Student: The target is a bacterial GYD domain-containing protein, with a largely helical site bordered by loops. Its sequence is MSRYLILSPHTKEDCLKALDEVLAKGASVLNKFEWGCMAGDHTGYAIVDAENEVKARDIIPASLRAKARVVQLGKFTPEQIRSFHKAA

The starting design, a 70-residue minibinder, is SSADEELRRRIMSLIRRLAEALKEEDDVELFEQLLPFIEWIMEERGLSPESQEEVRRYMKEKYDEIESSS

Structure prediction before any mutation:
Amino acid sequence: MSRYLILSPHTKEDCLKALDEVLAKGASVLNKFEWGCMAGDHTGYAIVDAENEVKARDIIPASLRAKARVVQLGKFTPEQIRSFHKAA
Amino acid sequence: SSADEELRRRIMSLIRRLAEALKEEDDVELFEQLLPFIEWIMEERGLSPESQEEVRRYMKEKYDEIESSS
Repeated sequence: MSRYLILSPHTKEDCLKALDEVLAKGASVLNKFEWGCMAGDHTGYAIVDAENEVKARDIIPASLRAKARVVQLGKFTPEQIRSFHKAA
Repeated sequence: SSADEELRRRIMSLIRRLAEALKEEDDVELFEQLLPFIEWIMEERGLSPESQEEVRRYMKEKYDEIESSS
């Protein structure tokens, strides 16, 4: 399992449709989405755990999927960051 | 107008489906989080004050139903 950031843009005109389509995937899916529309960023954002990028992308409603970006996430520990600085 | 009525019906249909799904999950908090977003949509799409009032009454009815089931 890996963590993925989903960025699912839509148009201002489609905010209601986007919300409706995410709900059609299920309430648990809707709960993972947060929305930038009220700030003028018409994008749904979600962080999900999935086996791979393809499985993460499948969470997105089909109509929105082609425009979506899926980014694998990682964390750096303080130790890793300190190590980077010593190598620089 | 008929465009206003159509938009109102679409929003009320969404609220109904949200309430049904979130009642099954017993998740009144998610419903609460979405209320400001629905308010924002009504204003942005220019829904009439009368239709907005109808939607608000419906939202409260559905909120009360979810809350009472938890």

How do they meet?

Tutor: All structures and outcomes here are computed, not measured. The binder's first helix lies against target L16, L19, D20 and L23, while its second spans target K12, N31, C37 and M38. The best design so far is our reference, on which each variant is built.

Student: What about swapping binder L to E at position 14 and I to L at position 41?

Tutor: Predicted affinity is lower. In helix 1, E14 still meets target L19 but puts a negative charge beside target D20, which probably repels it. Position 41 keeps target L16.

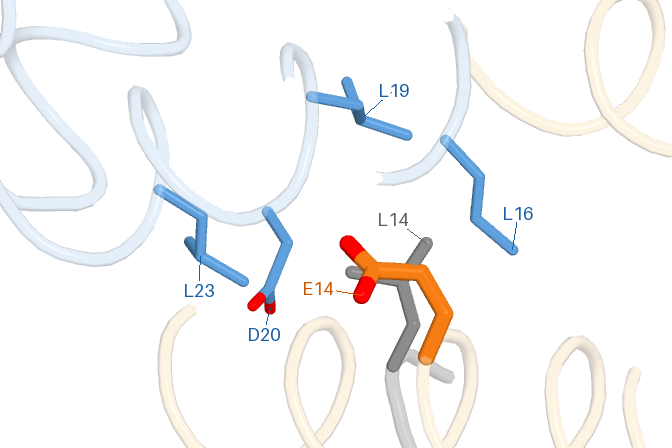
L to E at position 14, old side chain gray and new orange, with target L16, L19 and D20 in blue. Here and below, any dashes link polar atoms that lie close in one sampled model; the text goes by what most predictions agree on, which may be fewer bonds.

Student: R to N at position 10, with A to V at position 21?

Tutor: This variant is a poorer predicted binder. Valine rests more fully on target L23 and A27, but N10 loses arginine's contact with target L16, perhaps outweighing that gain.

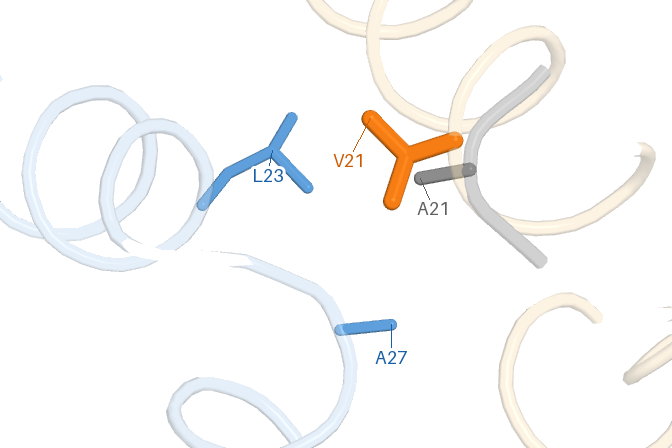
A to V at position 21, with target L23 and A27.

Student: L to I at position 18 and E to P at position 44?

Tutor: It is far less likely to bind, by the model. The old residues met target L23 and K12, respectively; the variant cannot be placed reliably. Proline may disrupt helix 2, besides removing a salt bridge.

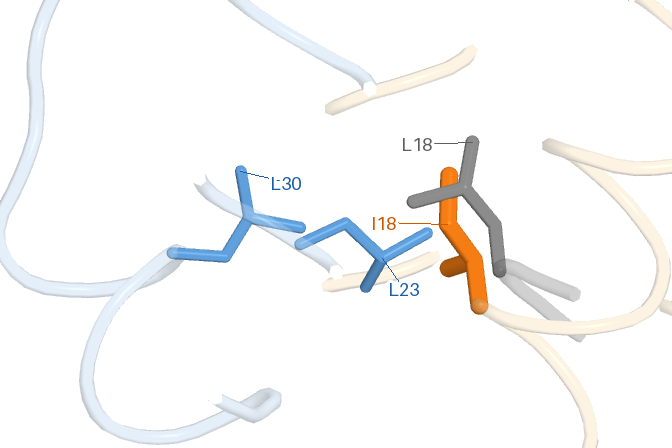
L to I at position 18, with target L23 and L30.

Student: R to M at position 10 and L to M at position 18?

Tutor: These swaps are expected to reduce affinity. M18 keeps target L23, but M10 leaves target L16, and several helix 2 contacts disappear, suggesting a looser fit.

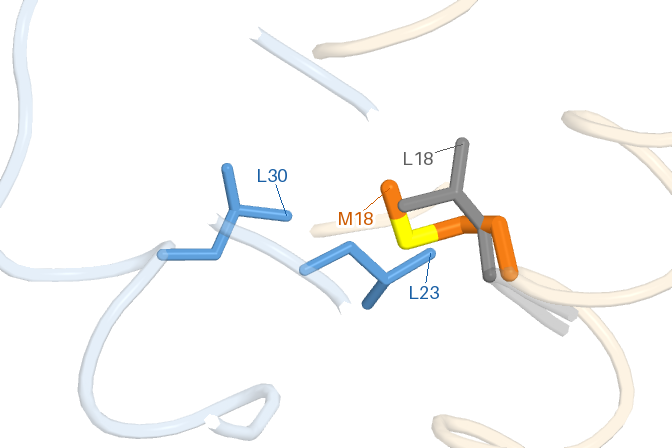
L to M at position 18, with target L23 and L30.

Student: How about Q to R at position 33 and F to M at position 37?

Tutor: It is predicted to bind more tightly and becomes the reference. In helix 2, R33 gains a hydrogen bond to target N31. Flexible M37 keeps target L19, W35 and C37, though not M38. Either swap could be responsible.

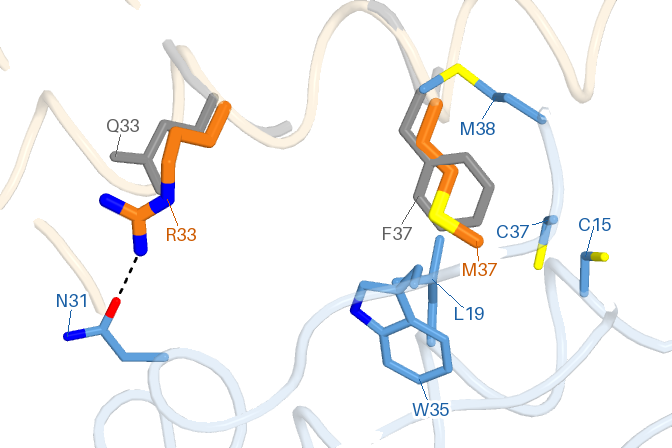
F to M at position 37 and Q to R at position 33, with target L19, N31 and W35.

Student: R to E at position 9 and W to F at position 40?

Tutor: Predicted affinity is essentially unchanged. Position 9 stays off the interface. F40 loses target C15 and H42 but retains C37 and M38, so a smaller ring seems sufficient.

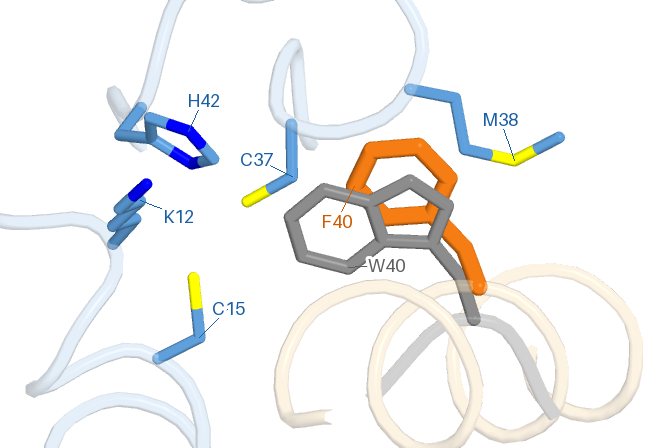
W to F at position 40, with target C37, M38 and H42.

Student: R to V at position 10 and M to S at position 37?

Tutor: This is a much poorer predicted binder, with no dependable binding position. Small, polar serine probably cannot replace methionine against target L19 and W35, and losing arginine from beside target L16 may contribute.

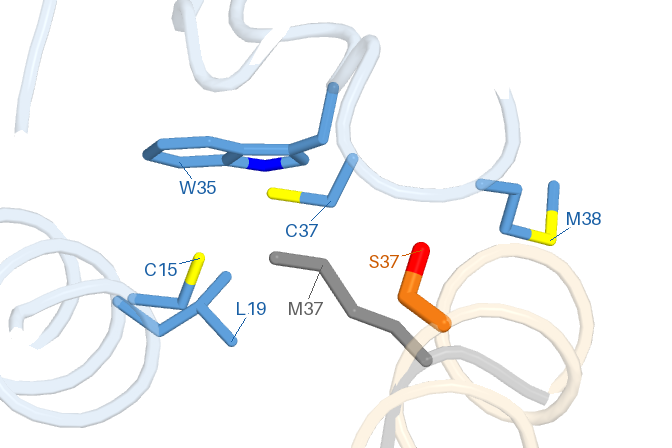
M to S at position 37, with target L19, W35 and C37.

Student: D to E at position 27 and W to Y at position 40?

Tutor: The pair is expected to enhance affinity, and both carry forward. Loop residue D27 only grazed target N31; the longer glutamate hydrogen-bonds to it. Y40 keeps target C37, M38 and H42, losing C15.

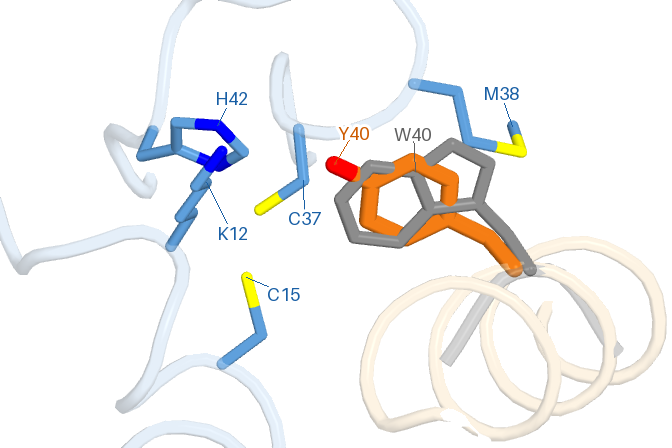
W to Y at position 40, with target C37, M38 and H42.

Student: What of L to I at position 7 and L to F at position 14?

Tutor: Predicted affinity is higher, making this the reference. L14 touched target L19 and L23; the broader ring also covers L16 and D20, plausibly filling that surface better. Position 7 loses a marginal contact with target L16.

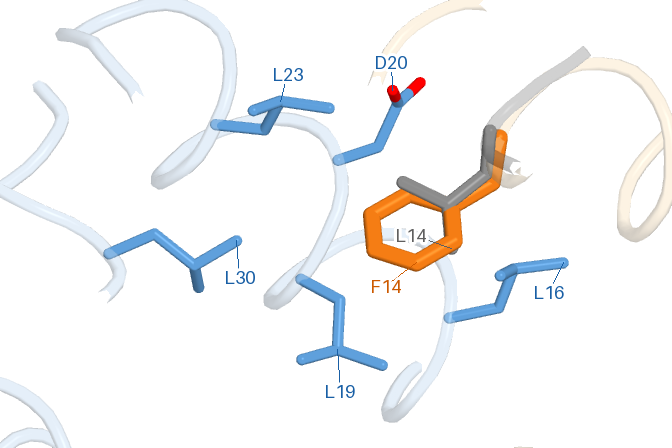
L to F at position 14, with target L16, L19, D20 and L23.

Student: F to L at position 14 and I to V at position 66?

Tutor: It is predicted to bind more weakly. Leucine gives up target L16. Position 66, in helix 3, makes no lasting contact either way, which points to the missing ring.

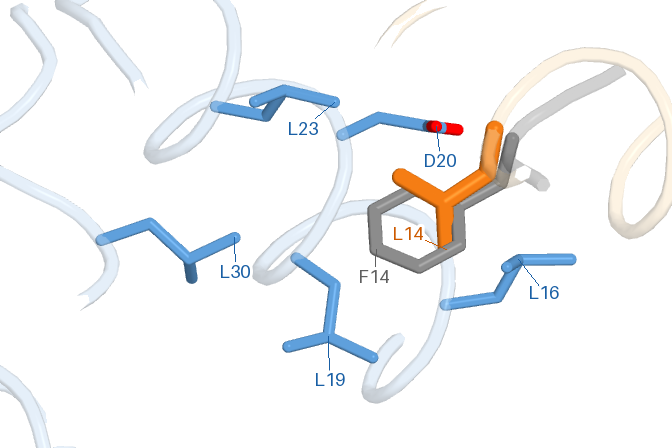
F to L at position 14, with target L16, L19 and L23.

Student: R to E at position 9 and R to Q at position 45?

Tutor: It is about as likely to bind, by the model, so the reference stays. Position 9 remains clear of the target, and either residue at 45 merely brushes target E13.

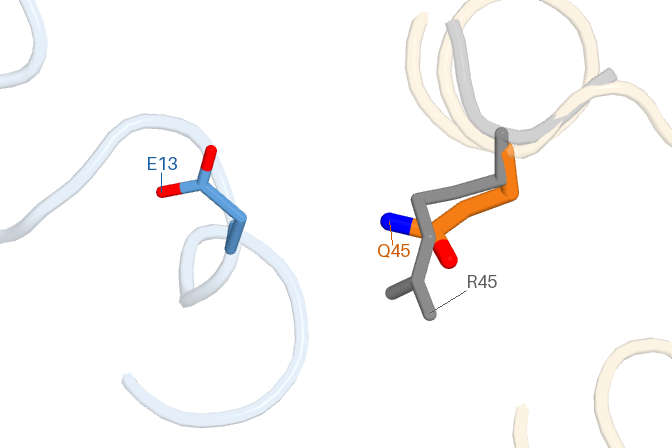
R to Q at position 45, with target E13.

Student: F to L at position 14 and Y to F at position 40?

Tutor: Expected affinity falls. Position 14 loses target L16 and D20. In the current reference, Y40 hydrogen-bonds to the backbone of target C37, and phenylalanine, lacking the hydroxyl, drops that bond. Both losses may matter.

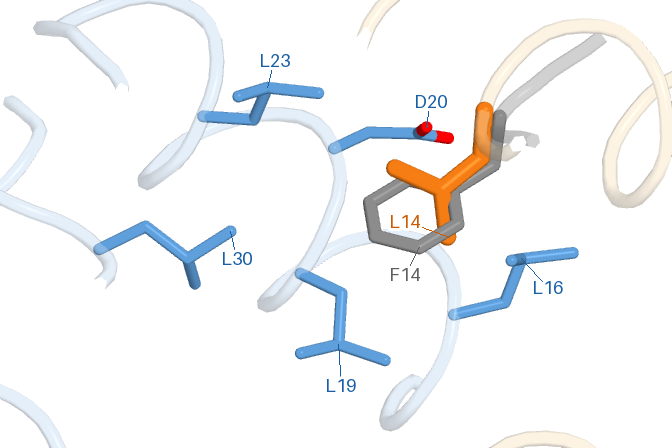
F to L at position 14, with target L16, L19 and D20.

Student: F to Y at position 14 and Y to R at position 40?

Tutor: Predicted affinity is far lower. Y14 keeps phenylalanine's partners, but R40 trades the ring's contacts for a backbone hydrogen bond to target M38. Binder E44 also loses its salt bridge to target K12. Arginine seems the likelier cause.

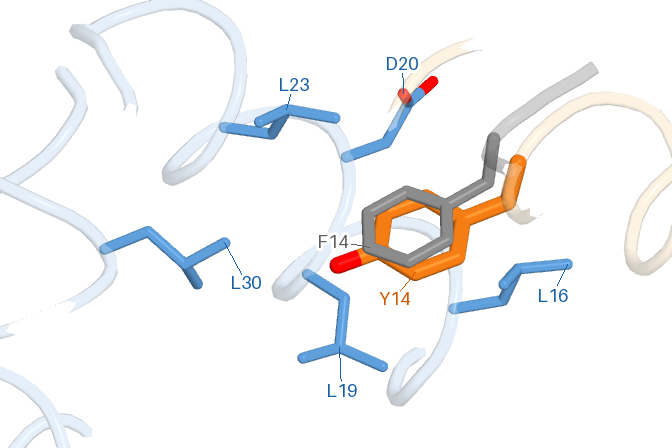
F to Y at position 14, with target L16, L19, D20 and L23.

Student: And P to I at position 36 with E to Y at position 44?

Tutor: That makes a poorer predicted binder. I36 scarcely reaches target M38, where proline rested. Y44 lies against target K12 and H42, but this apparently cannot replace the salt bridge.

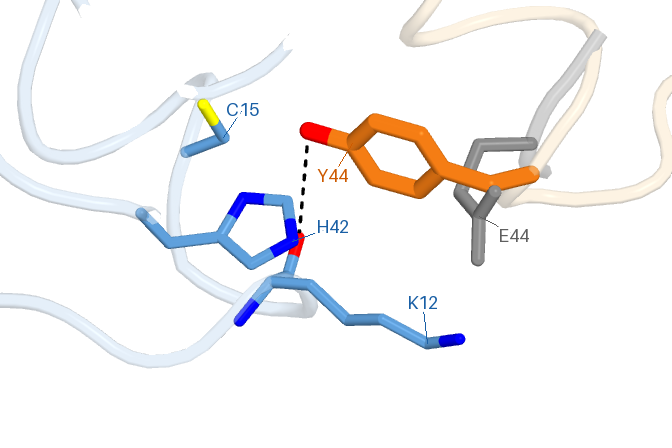
E to Y at position 44, with target K12 and H42.

Student: E to Q at position 27 and E to Y at position 44?

Tutor: Binding is predicted to be weaker. Q27 loses the hydrogen bond to target N31, and Y44 exchanges the salt bridge to target K12 for a backbone hydrogen bond. Both sites may prefer a carboxylate.

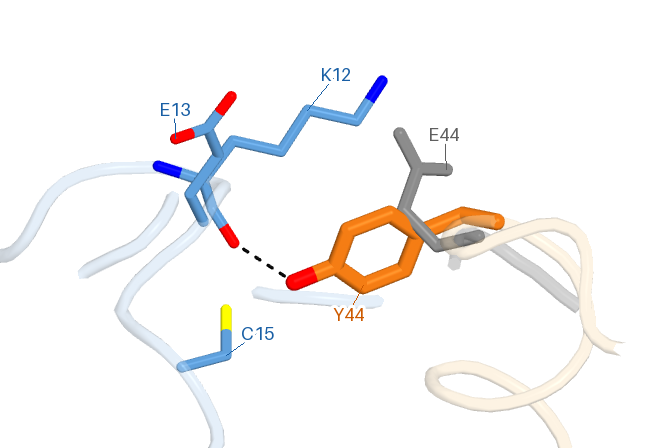
E to Y at position 44, with target K12 and E13.

Student: L to F at position 18 and R to D at position 33?

Tutor: They are expected to reduce affinity sharply. F18 extends from target L23 to A27 and L30, but binder L30 and L34 lose contacts there, suggesting crowding. The short D33 also loses the bond to target N31.

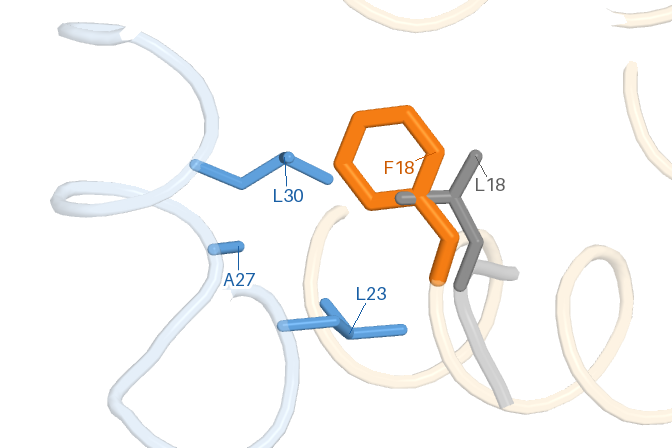
L to F at position 18, with target L23, A27 and L30.

Student: Y to V at position 40 and I to T at position 41?

Tutor: By the model, it is much less likely to bind. V40 loses target H42 and the C37 hydrogen bond, while T41 leaves target L16 and only skims C15. Binder E44 loses its salt bridge too. The smaller residues probably underfill this patch.

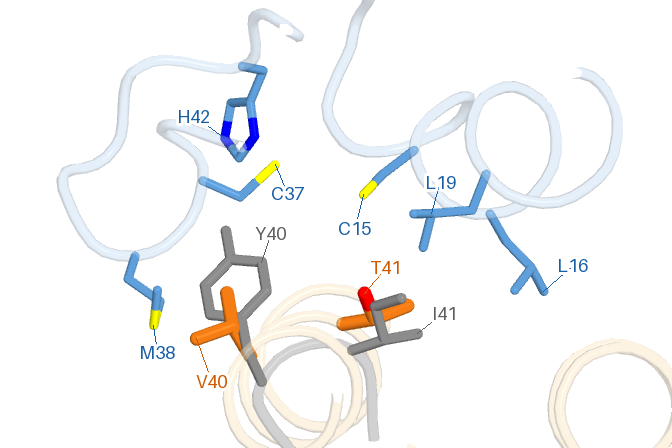
Y to V at position 40 and I to T at position 41, with target C15, L16, C37 and H42.

Student: R to V at position 33 and Y to I at position 40?

Tutor: Predicted affinity drops. The hydrogen bonds from these positions to target N31 and C37 vanish, and I40 misses target H42. Binder E44 switches from target K12 to H42, hinting that the ring helps position it.

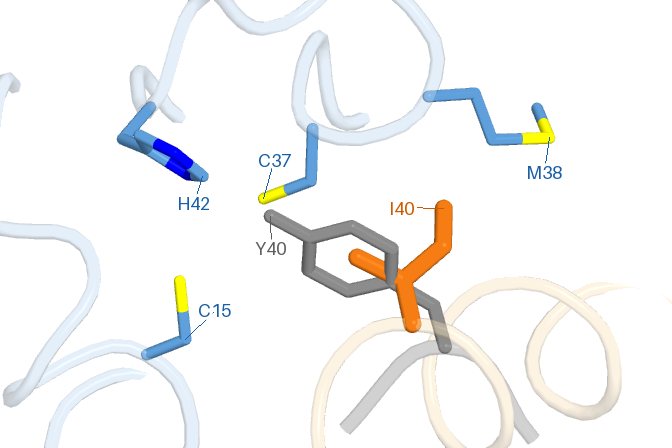
Y to I at position 40, with target C37, M38 and H42.

Student: L to W at position 30 and L to W at position 34?

Tutor: This variant is predicted to bind more weakly. W34 keeps target L30 and adds L19, but W30 abandons target A27, L30 and N31. Two tryptophans may be too bulky here.

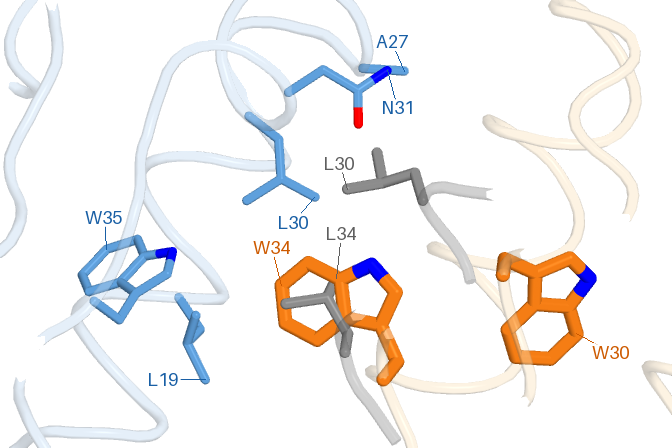
L to W at positions 30 and 34, with target L19, A27, L30 and N31.

Student: Which design is best overall?

Tutor: The one carrying I7, F14, E27, R33, M37 and Y40. It is a far better predicted binder than the start, with a confidently modelled interface. Its sequence is SSADEEIRRRIMSFIRRLAEALKEEDEVELFERLLPMIEYIMEERGLSPESQEEVRRYMKEKYDEIESSS

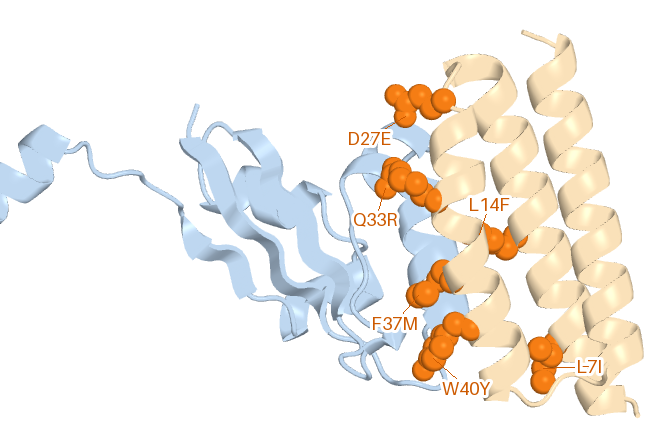
The final complex, target pale blue and binder pale orange, with changed side chains as orange spheres.

Student: So what does this target want from a binder?

Tutor: The predictions favor a hydrophobic center: phenylalanine at 14 across target L16, L19 and L23, methionine at 37 against target W35, isoleucine at 41 by target C15, and leucines at 18, 30 and 34. Position 40 suits an aromatic ring, with tyrosine able to bond to the target's backbone.

Around that center, they favor long polar side chains: binder E27 and R33 bonding to target N31, R10 resting on target L16, and R17 and E44 forming salt bridges with target D20 and K12.

They disfavor an acid at 14 or 33, small polar residues at 37 or 41, nonaromatic residues at 40, proline or tyrosine at 44, and extra bulk around target L30. Because the swaps come in pairs, these single-position preferences remain inferences.